# A minibinder against stage II sporulation protein R

The target was stage II sporulation protein R from Eubacteriales, possibly a single domain of it: MDQTKKVLCRVLMASLLVAAYFGKNCYIHRSYQEDIAKRVLRFHVLANSDSEEDQALKLKVRDAVGSYMAPKMKEASDVEDCERIVEENMQKITAAAEEVIREEGYDYTVTAQLGDVKFPVKTYGAYTFPAGTYEALNLVIGAGEGHNWWCVMYPNMCFSGEEYEVVDREAKEALEQALTPEEYASLMENKNYEVSFKYLTFLNKDR

The starting design was a 73-residue minibinder: MPEELRDPAVREEVYRRLRAFLARLRRKYGRAPPYFERIARQLLAGEDVYEDEADLVILYLIEGDEYNPEFLR

A model of the two together, with the target as the first chain:
Amino acid sequence: MDQTKKVLCRVLMASLLVAAYFGKNCYIHRSYQEDIAKRVLRFHVLANSDSEEDQALKLKVRDAVGSYMAPKMKEASDVEDCERIVEENMQKITAAAEEVIREEGYDYTVTAQLGDVKFPVKTYGAYTFPAGTYEALNLVIGAGEGHNWWCVMYPNMCFSGEEYEVVDREAKEALEQALTPEEYASLMENKNYEVSFKYLTFLNKDR
Amino acid sequence: MPEELRDPAVREEVYRRLRAFLARLRRKYGRAPPYFERIARQLLAGEDVYEDEADLVILYLIEGDEYNPEFLR
Repeated sequence: MDQTKKVLCRVLMASLLVAAYFGKNCYIHRSYQEDIAKRVLRFHVLANSDSEEDQALKLKVRDAVGSYMAPKMKEASDVEDCERIVEENMQKITAAAEEVIREEGYDYTVTAQLGDVKFPVKTYGAYTFPAGTYEALNLVIGAGEGHNWWCVMYPNMCFSGEEYEVVDREAKEALEQALTPEEYASLMENKNYEVSFKYLTFLNKDR
Repeated sequence: MPEELRDPAVREEVYRRLRAFLARLRRKYGRAPPYFERIARQLLAGEDVYEDEADLVILYLIEGDEYNPEFLR
């Protein structure tokens, strides 16, 4: 095999390995994820860095914002209420985050905004939320280089009980009411059913 | 860390695509998110990458046009 064929074989093998990885990890793009995304509001906090101190600070910012927002989330009856509540309180959310940062001895800035962002696959109790685009409250601490903390704000899975990411009865009922039965059932499944058209298109672009 | 990224060929190809994506964001928005630049540095250096971050990178590489940099300042 001449040198040109050896190079082409290596490139082809690398492309096939990447395609297999993307296929395994490509979340199925289907109407359920997009429809689910219209019914939930997500939340994430992006740390300044991956240092232990910055990661701990991220969690304290999460706790301060959560303590401020928890009673207000009880007023939300659907995702649109939650969006309105977050928008009305954006300055106070930012202030709560900045106060914790100052109290802990840092001078990082905080950016807080509502907007669309891609979330990875995340499981909360019995529910696995598909990867994809969701509207979220996005908090960025300082440089925003660090590992994220991810959650579901509506239905409230962020600010319930003593533990984050635990789905209590109220959150379960809100989720079940917000979704169609098919969408609700899809959150309780562990497997992808279909290969995404976007995954197939991605493979063709790299041939 | 995803098992697939233990393969240097997979890691190198993901890095190459991520770098191209970041270059496109810089042309479109004037900057790229430091979060993804850190992940790119980790891939280049052969360091471990969190599984949720690797999955997120793949999602952006597939769907790139939907990225909104305003919340990753």

The site combined a target helix bearing Y21 and F22, a strand region around K118, and a polar stretch from G144 to N148, near D50. The binder's second helix met the polar stretch, its third lay between Y21 and K118, and its tail reached Q113. All structures and outcomes here were computed, and none was measured. Every mutation was in the binder, and each mutant was built from, and compared with, the best design so far.

## The target's polar stretch and aromatic helix

The first mutant was E4→I + Y35→Q + A54→L. E4 had rested on target Y21, A54 had no steady partner, and Y35 had touched target L46 and G146 and hydrogen-bonded to G144 and N148. The combination was predicted to be beneficial and became the best design so far. I4 and L54 both met target Y21, while Q35 kept the old hydrogen bonds and added one to the G146 backbone. Either the nonpolar cover or the extra bond could have helped.

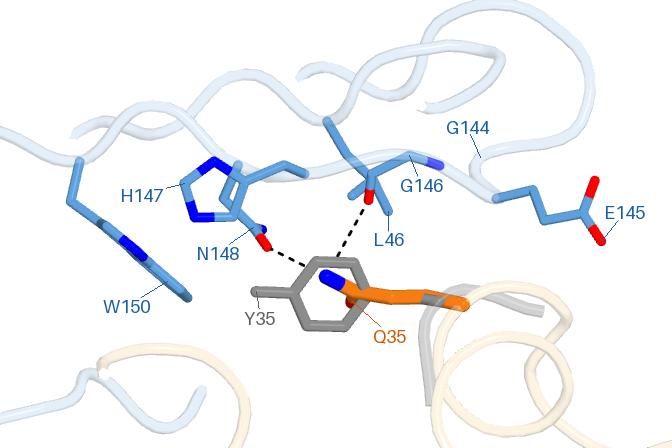
Y35→Q beside target L46 and G144 to N148, with the old side chain gray, the new one orange and target residues blue. Each close-up shows one of several predicted models, with close polar atoms joined by dashes; the text counts only contacts that most of the models share.

In R17→L + D65→E, the arginine had no steady contact, whereas the aspartate had formed a salt bridge with target K118. The predicted loss was large. L17 reached target F22, but E65 lost the lysine. Glutamate keeps the charge, so its extra length may have misplaced the carboxylate.

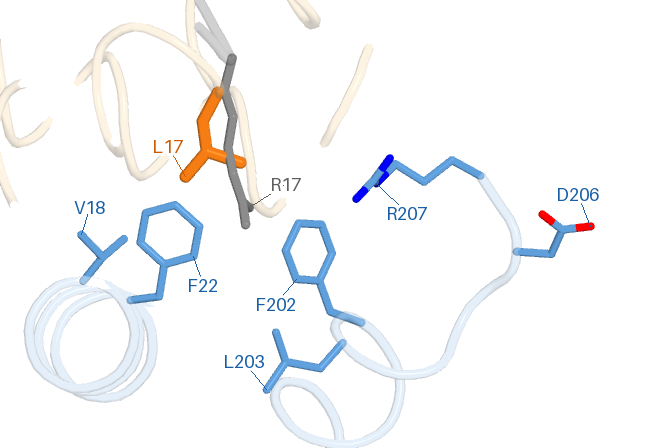
R17→L with target V18, F22 and F202.

E53→K + I58→Q altered residues that had lain against target H147 and the Y21/F22 pair, respectively. This mutant scored far below the best design so far. No reliable binding mode emerged, so contacts offered no explanation, although a polar amide would be expected to suit those aromatic rings poorly.

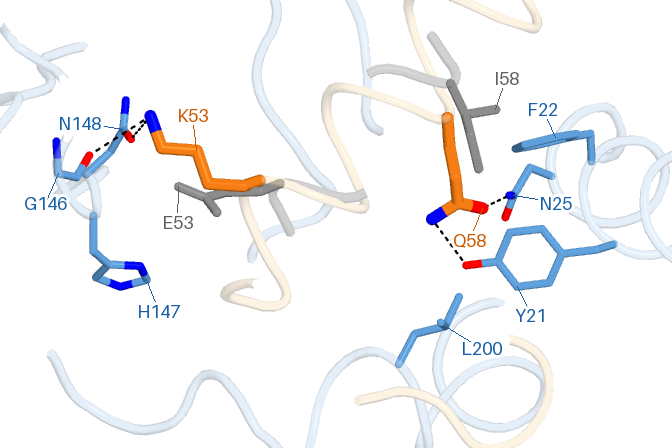
I58→Q and E53→K with target Y21, F22 and H147.

Q35→M + R38→K changed both Q35, with its bonds to target G144, G146 and N148, and R38, which had paired with target D50 and bonded to the E145 and G146 backbone. A weaker binder was expected. M35 only grazed the target, and K38 kept the salt bridge but lost G146. Methionine lacks the amide and lysine the broad guanidinium group, which probably left this network incomplete.

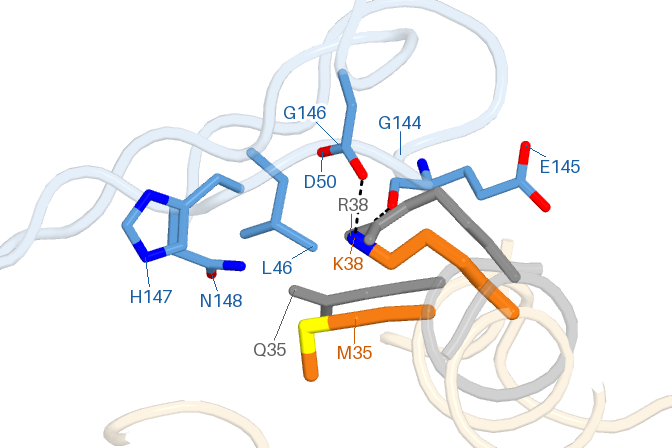
R38→K and Q35→M with target D50, E145, G146 and N148.

## The target's strands and neighboring surfaces

Next came I4→V + Y60→I + F71→Y. The old residues had touched target Y21, K118 and the Q113/N138/V140 patch, respectively. The result was predicted to be neutral, and the mutations were not kept. The binder shifted, with V4 and Y71 barely engaged and I60 still on target K118. New contacts from binder D55 and L56 around target P120 may have offset the losses.

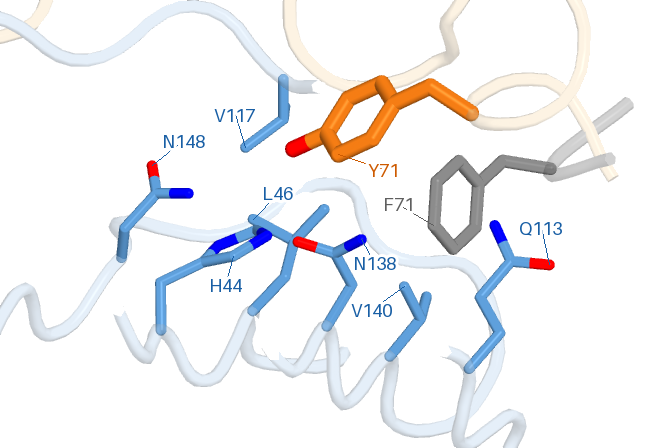
F71→Y with target Q113, V117, N138 and V140.

Y50→D + I58→L + I62→N replaced a tyrosine on target H147 and the isoleucines on target Y21 and F22. It was predicted to be strongly deleterious. The new aspartate still touched H147, but L58 had no steady partner and N62 lay by target T201 and F202. Binder D52 also lost its bonds to target H147 and W150. Added polarity may have unsettled the third helix, though no single mutation could be blamed.

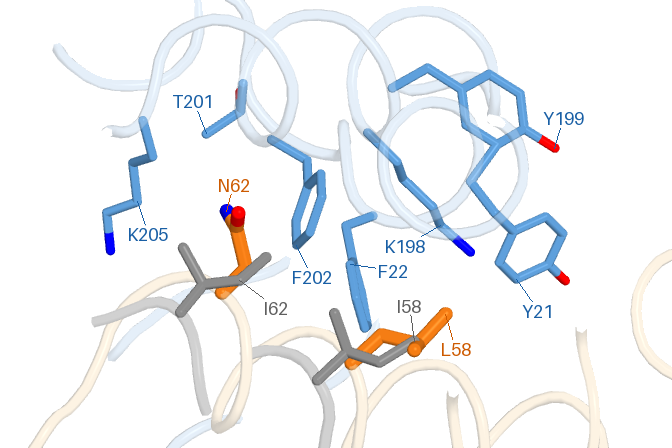
I62→N and I58→L with target Y21, F22, T201 and F202.

In R41→W + N68→G, R41 had only brushed target E145, and N68 had hydrogen-bonded to the target's D116 backbone. The pair gave a predicted loss. Neither replacement held a steady contact. Glycine may have loosened the tail, and tryptophan offered no charge to complement the nearby glutamate.

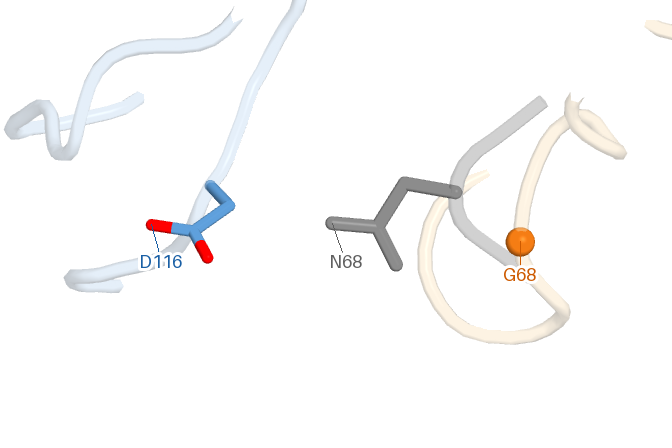
N68→G with target D116.

R38→Y + L54→I + I58→F changed the arginine bound to target D50, E145 and G146, along with residues covering target Y21 and F22. The mutant scored below the best design so far. Y38 merely lay against E145, I54 lost Y21, and F58 met V18 and Y21. Losing the arginine's salt bridge and backbone bonds was a plausible cause.

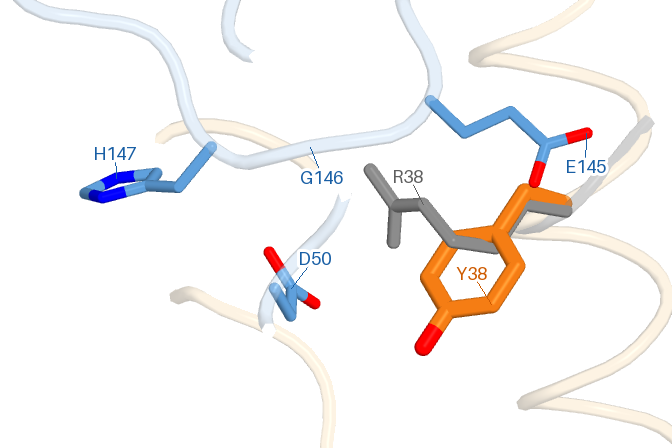
R38→Y with target D50, E145, G146 and H147.

## Polar contacts of the second and third helices

Before Q42→T + D52→S, Q42 had grazed target D50, while D52 had formed a salt bridge with target K122 and hydrogen bonds with H147 and W150. A much weaker binder was expected. The complex could not be modelled with confidence. Serine, short and uncharged, seemed unlikely to replace a carboxylate serving all those partners.

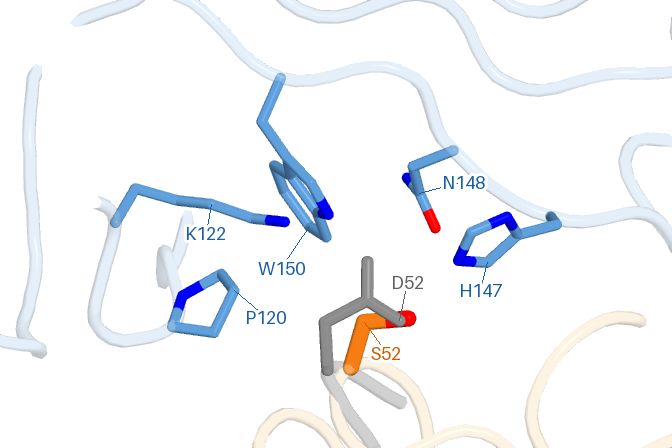
D52→S laid onto the earlier design's pose, with target K122, H147 and W150.

Q35→R + D55→Y + D65→V removed side chains bonded to the target's polar stretch, Y21 and K118, respectively. The prediction was a large loss. Again there was no trustworthy placement to inspect. Disturbing separate polar anchors together may have been too much, but their individual costs remained unknown.

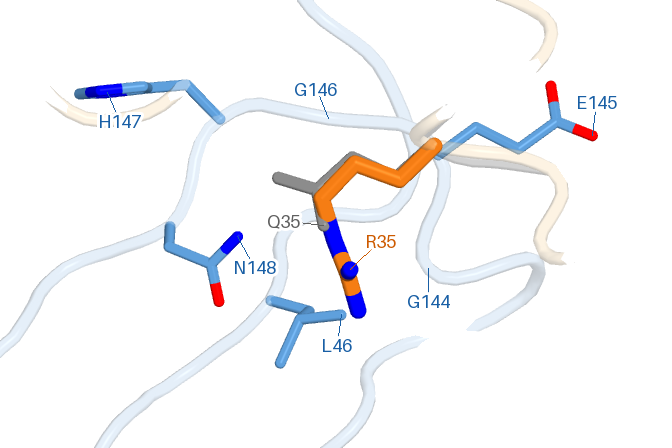
Q35→R with target L46 and G144 to N148.

Q35→M + I62→E + E63→G revisited the glutamine at the polar stretch and changed I62, on target F22, and E63, paired with target K118. This was predicted to be deleterious. M35 retained L46 and the backbone bond to G144, but lacked bonds to G146 and N148. E62 left F22 and G63 had no steady contact, so any of the mutations could have contributed.

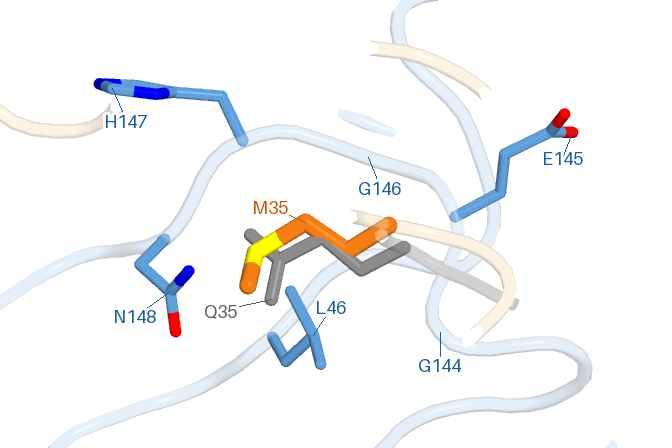
Q35→M with target L46, G144, G146 and N148.

## The aromatic helix and the binder's tail

In I58→L + E66→D, the isoleucine had sat on target Y21 and F22, and the glutamate had no steady partner. The mutant was expected to be a stronger binder and became the best design so far. L58 touched target V18 and Y21, while D66 remained unengaged. Binder L59 gained target F22, and E63 gained a salt bridge to target R30. Leucine may have let the helix settle better, although it had not done so alongside Y50→D and I62→N, and D66's role was not isolated.

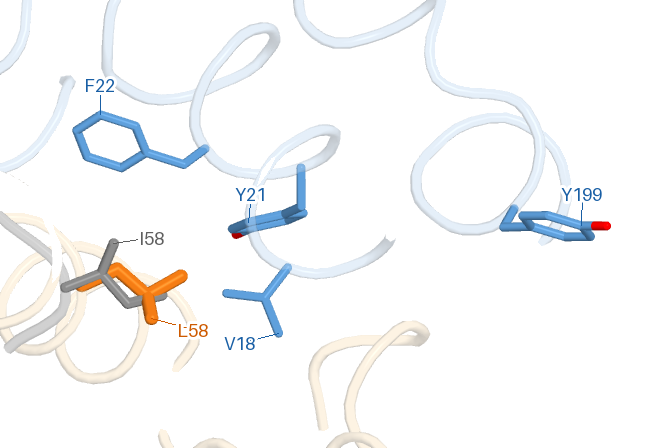
I58→L with target V18, Y21 and F22.

R6→K + E70→Y changed an arginine without steady contacts and a glutamate that skimmed target Q113. It brought a predicted gain, and both mutations were carried forward. K6 stayed unengaged, but Y70 lay on target T111 and Q113 and bonded to the A112 backbone. Binder N68 and F71 also gained contacts there. The broad ring probably helped seat the tail on this strand, though it was never tested alone.

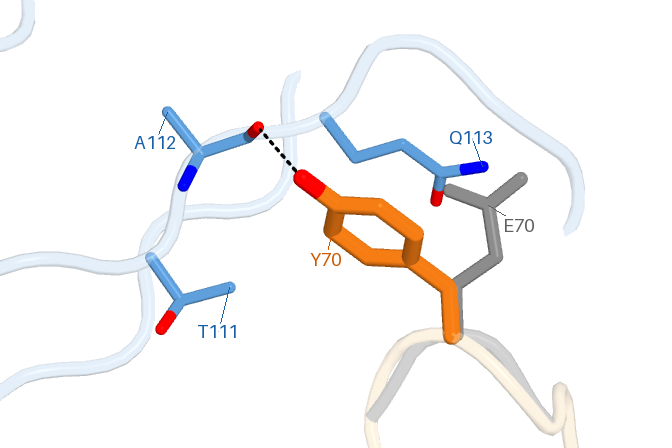
E70→Y with target T111, A112 and Q113.

For L59→F + I62→D, the leucine had spanned target F22, K118 and A131, and the isoleucine had touched F22. The mutant scored below the best design so far. F59 kept those partners and added target G132, and D62 stayed on F22, while binder Y70 lost its bond to target A112. A carboxylate against an aromatic face may have been costly, or the larger ring may have crowded the interface.

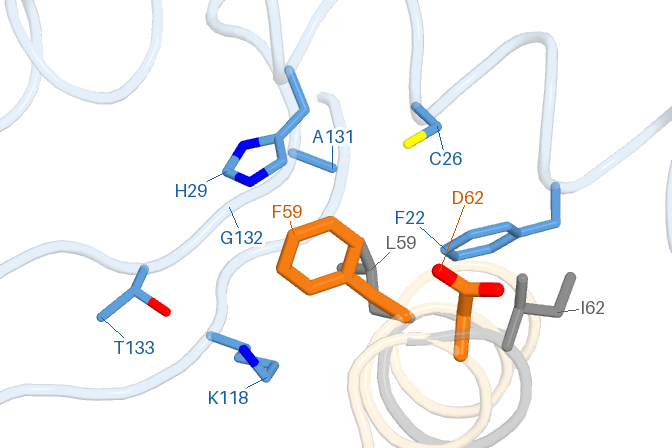
L59→F and I62→D with target F22, K118, A131 and G132.

## Around the target's D50 and K118

D7→R + R38→Q + E53→W changed a glancing contact with target L17, the arginine's network around target D50, and a contact with target H147. The predicted effect was strongly deleterious. R7 and W53 kept similar contacts, but Q38 formed neither the salt bridge nor the backbone bonds, and the binder shifted. As with lysine and tyrosine at position 38, an incomplete network was a likely contributor.

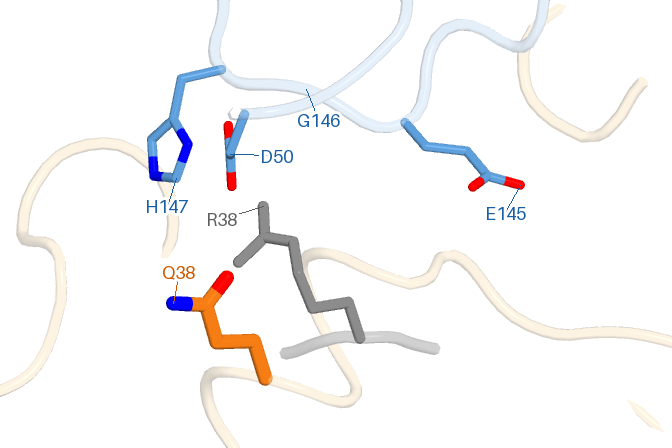
R38→Q with target D50, E145, G146 and H147.

Q35→A + Y60→I removed the amide bonded to target G146 and N148 and the ring lying on target K118. A far weaker binder was expected. A35 kept the backbone bond to G144 but lost the other hydrogen bonds, and I60 still touched K118. The binder moved, with I4 and V10 leaving the target helix. Since Y60→I had appeared in a neutral mutant, suspicion fell mainly on the missing amide.

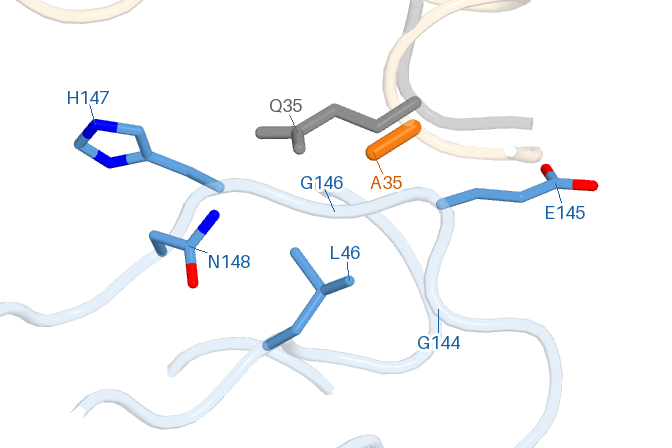
Q35→A with target L46, G144, G146 and N148.

In D55→P + E63→N, D55 had bonded to target Y21 and touched C26, while E63 had bridged target R30 and K118. The outcome was a predicted loss. P55 touched Y21 without the hydrogen bond, N63 only brushed F22, and the tail lost contacts. Both the missing charge and a proline within the helix were plausible causes.

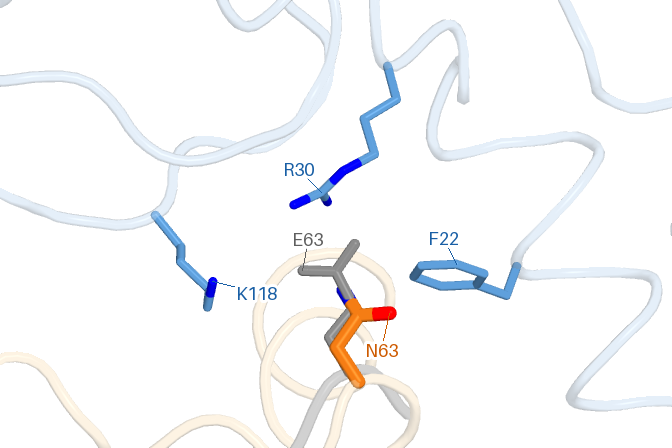
E63→N with target F22, R30 and K118.

Y60→Q + E63→Q replaced the tyrosine on target K118 and the glutamate between R30 and K118. This was predicted to be deleterious. Q60 still touched the lysine and Q63 hydrogen-bonded to it, but the salt bridges vanished and the binder shifted. Glutamine nearly matches glutamate in shape, which suggested that charge mattered at position 63.

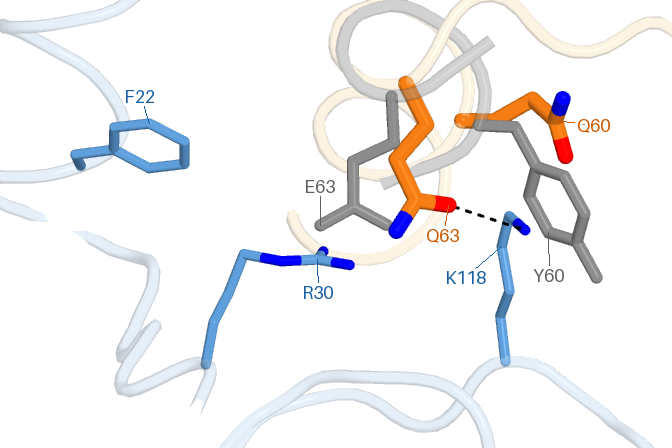
E63→Q and Y60→Q with target F22, R30 and K118.

## What the target wants from a binder

The overall best design carried E4→I + R6→K + Y35→Q + A54→L + I58→L + E66→D + E70→Y. Its interface was confidently modelled, and it was expected to be a much stronger binder than the start.

Final sequence: MPEILKDPAVREEVYRRLRAFLARLRRKYGRAPPQFERIARQLLAGEDVYEDELDLVLLYLIEGDDYNPYFLR

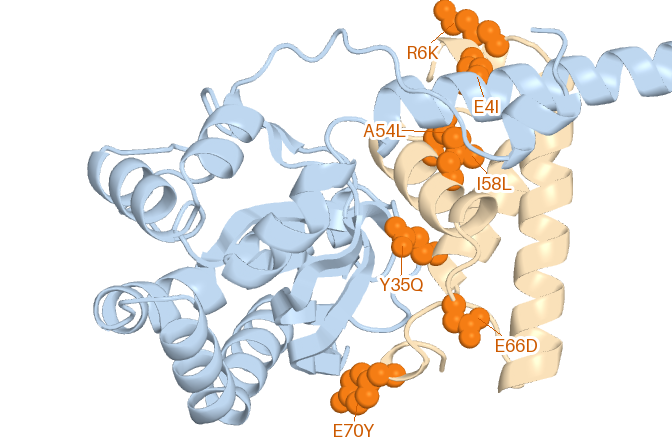
The final complex, with the target pale blue, the binder pale orange and side chains that differ from the start as orange spheres.

Because mutations always came in groups, the preferences at individual positions are inferences. The predictions favor binder Q35 and R38 at the target's polar stretch, where amide and guanidinium groups can satisfy backbone oxygens, N148 and D50. They favor aliphatic side chains at binder positions 4, 54, 58, 59 and 62 around target Y21 and F22. Carboxylates suit the target's basic and hydrogen-bonding groups: binder D52 for K122, H147 and W150, D55 for Y21, E63 for R30 and K118, and D65 for K118. In the tail, aromatic Y70 and F71 suit the target surface around T111 and Q113.

The predictions argue against polar residues at binder positions 58 and 62, neutralizing the interface carboxylates, and replacing Q35 or R38. Even conservative swaps such as R38→K and D65→E appeared in mutants with predicted losses, so reach and hydrogen-bond geometry deserve as much care as charge.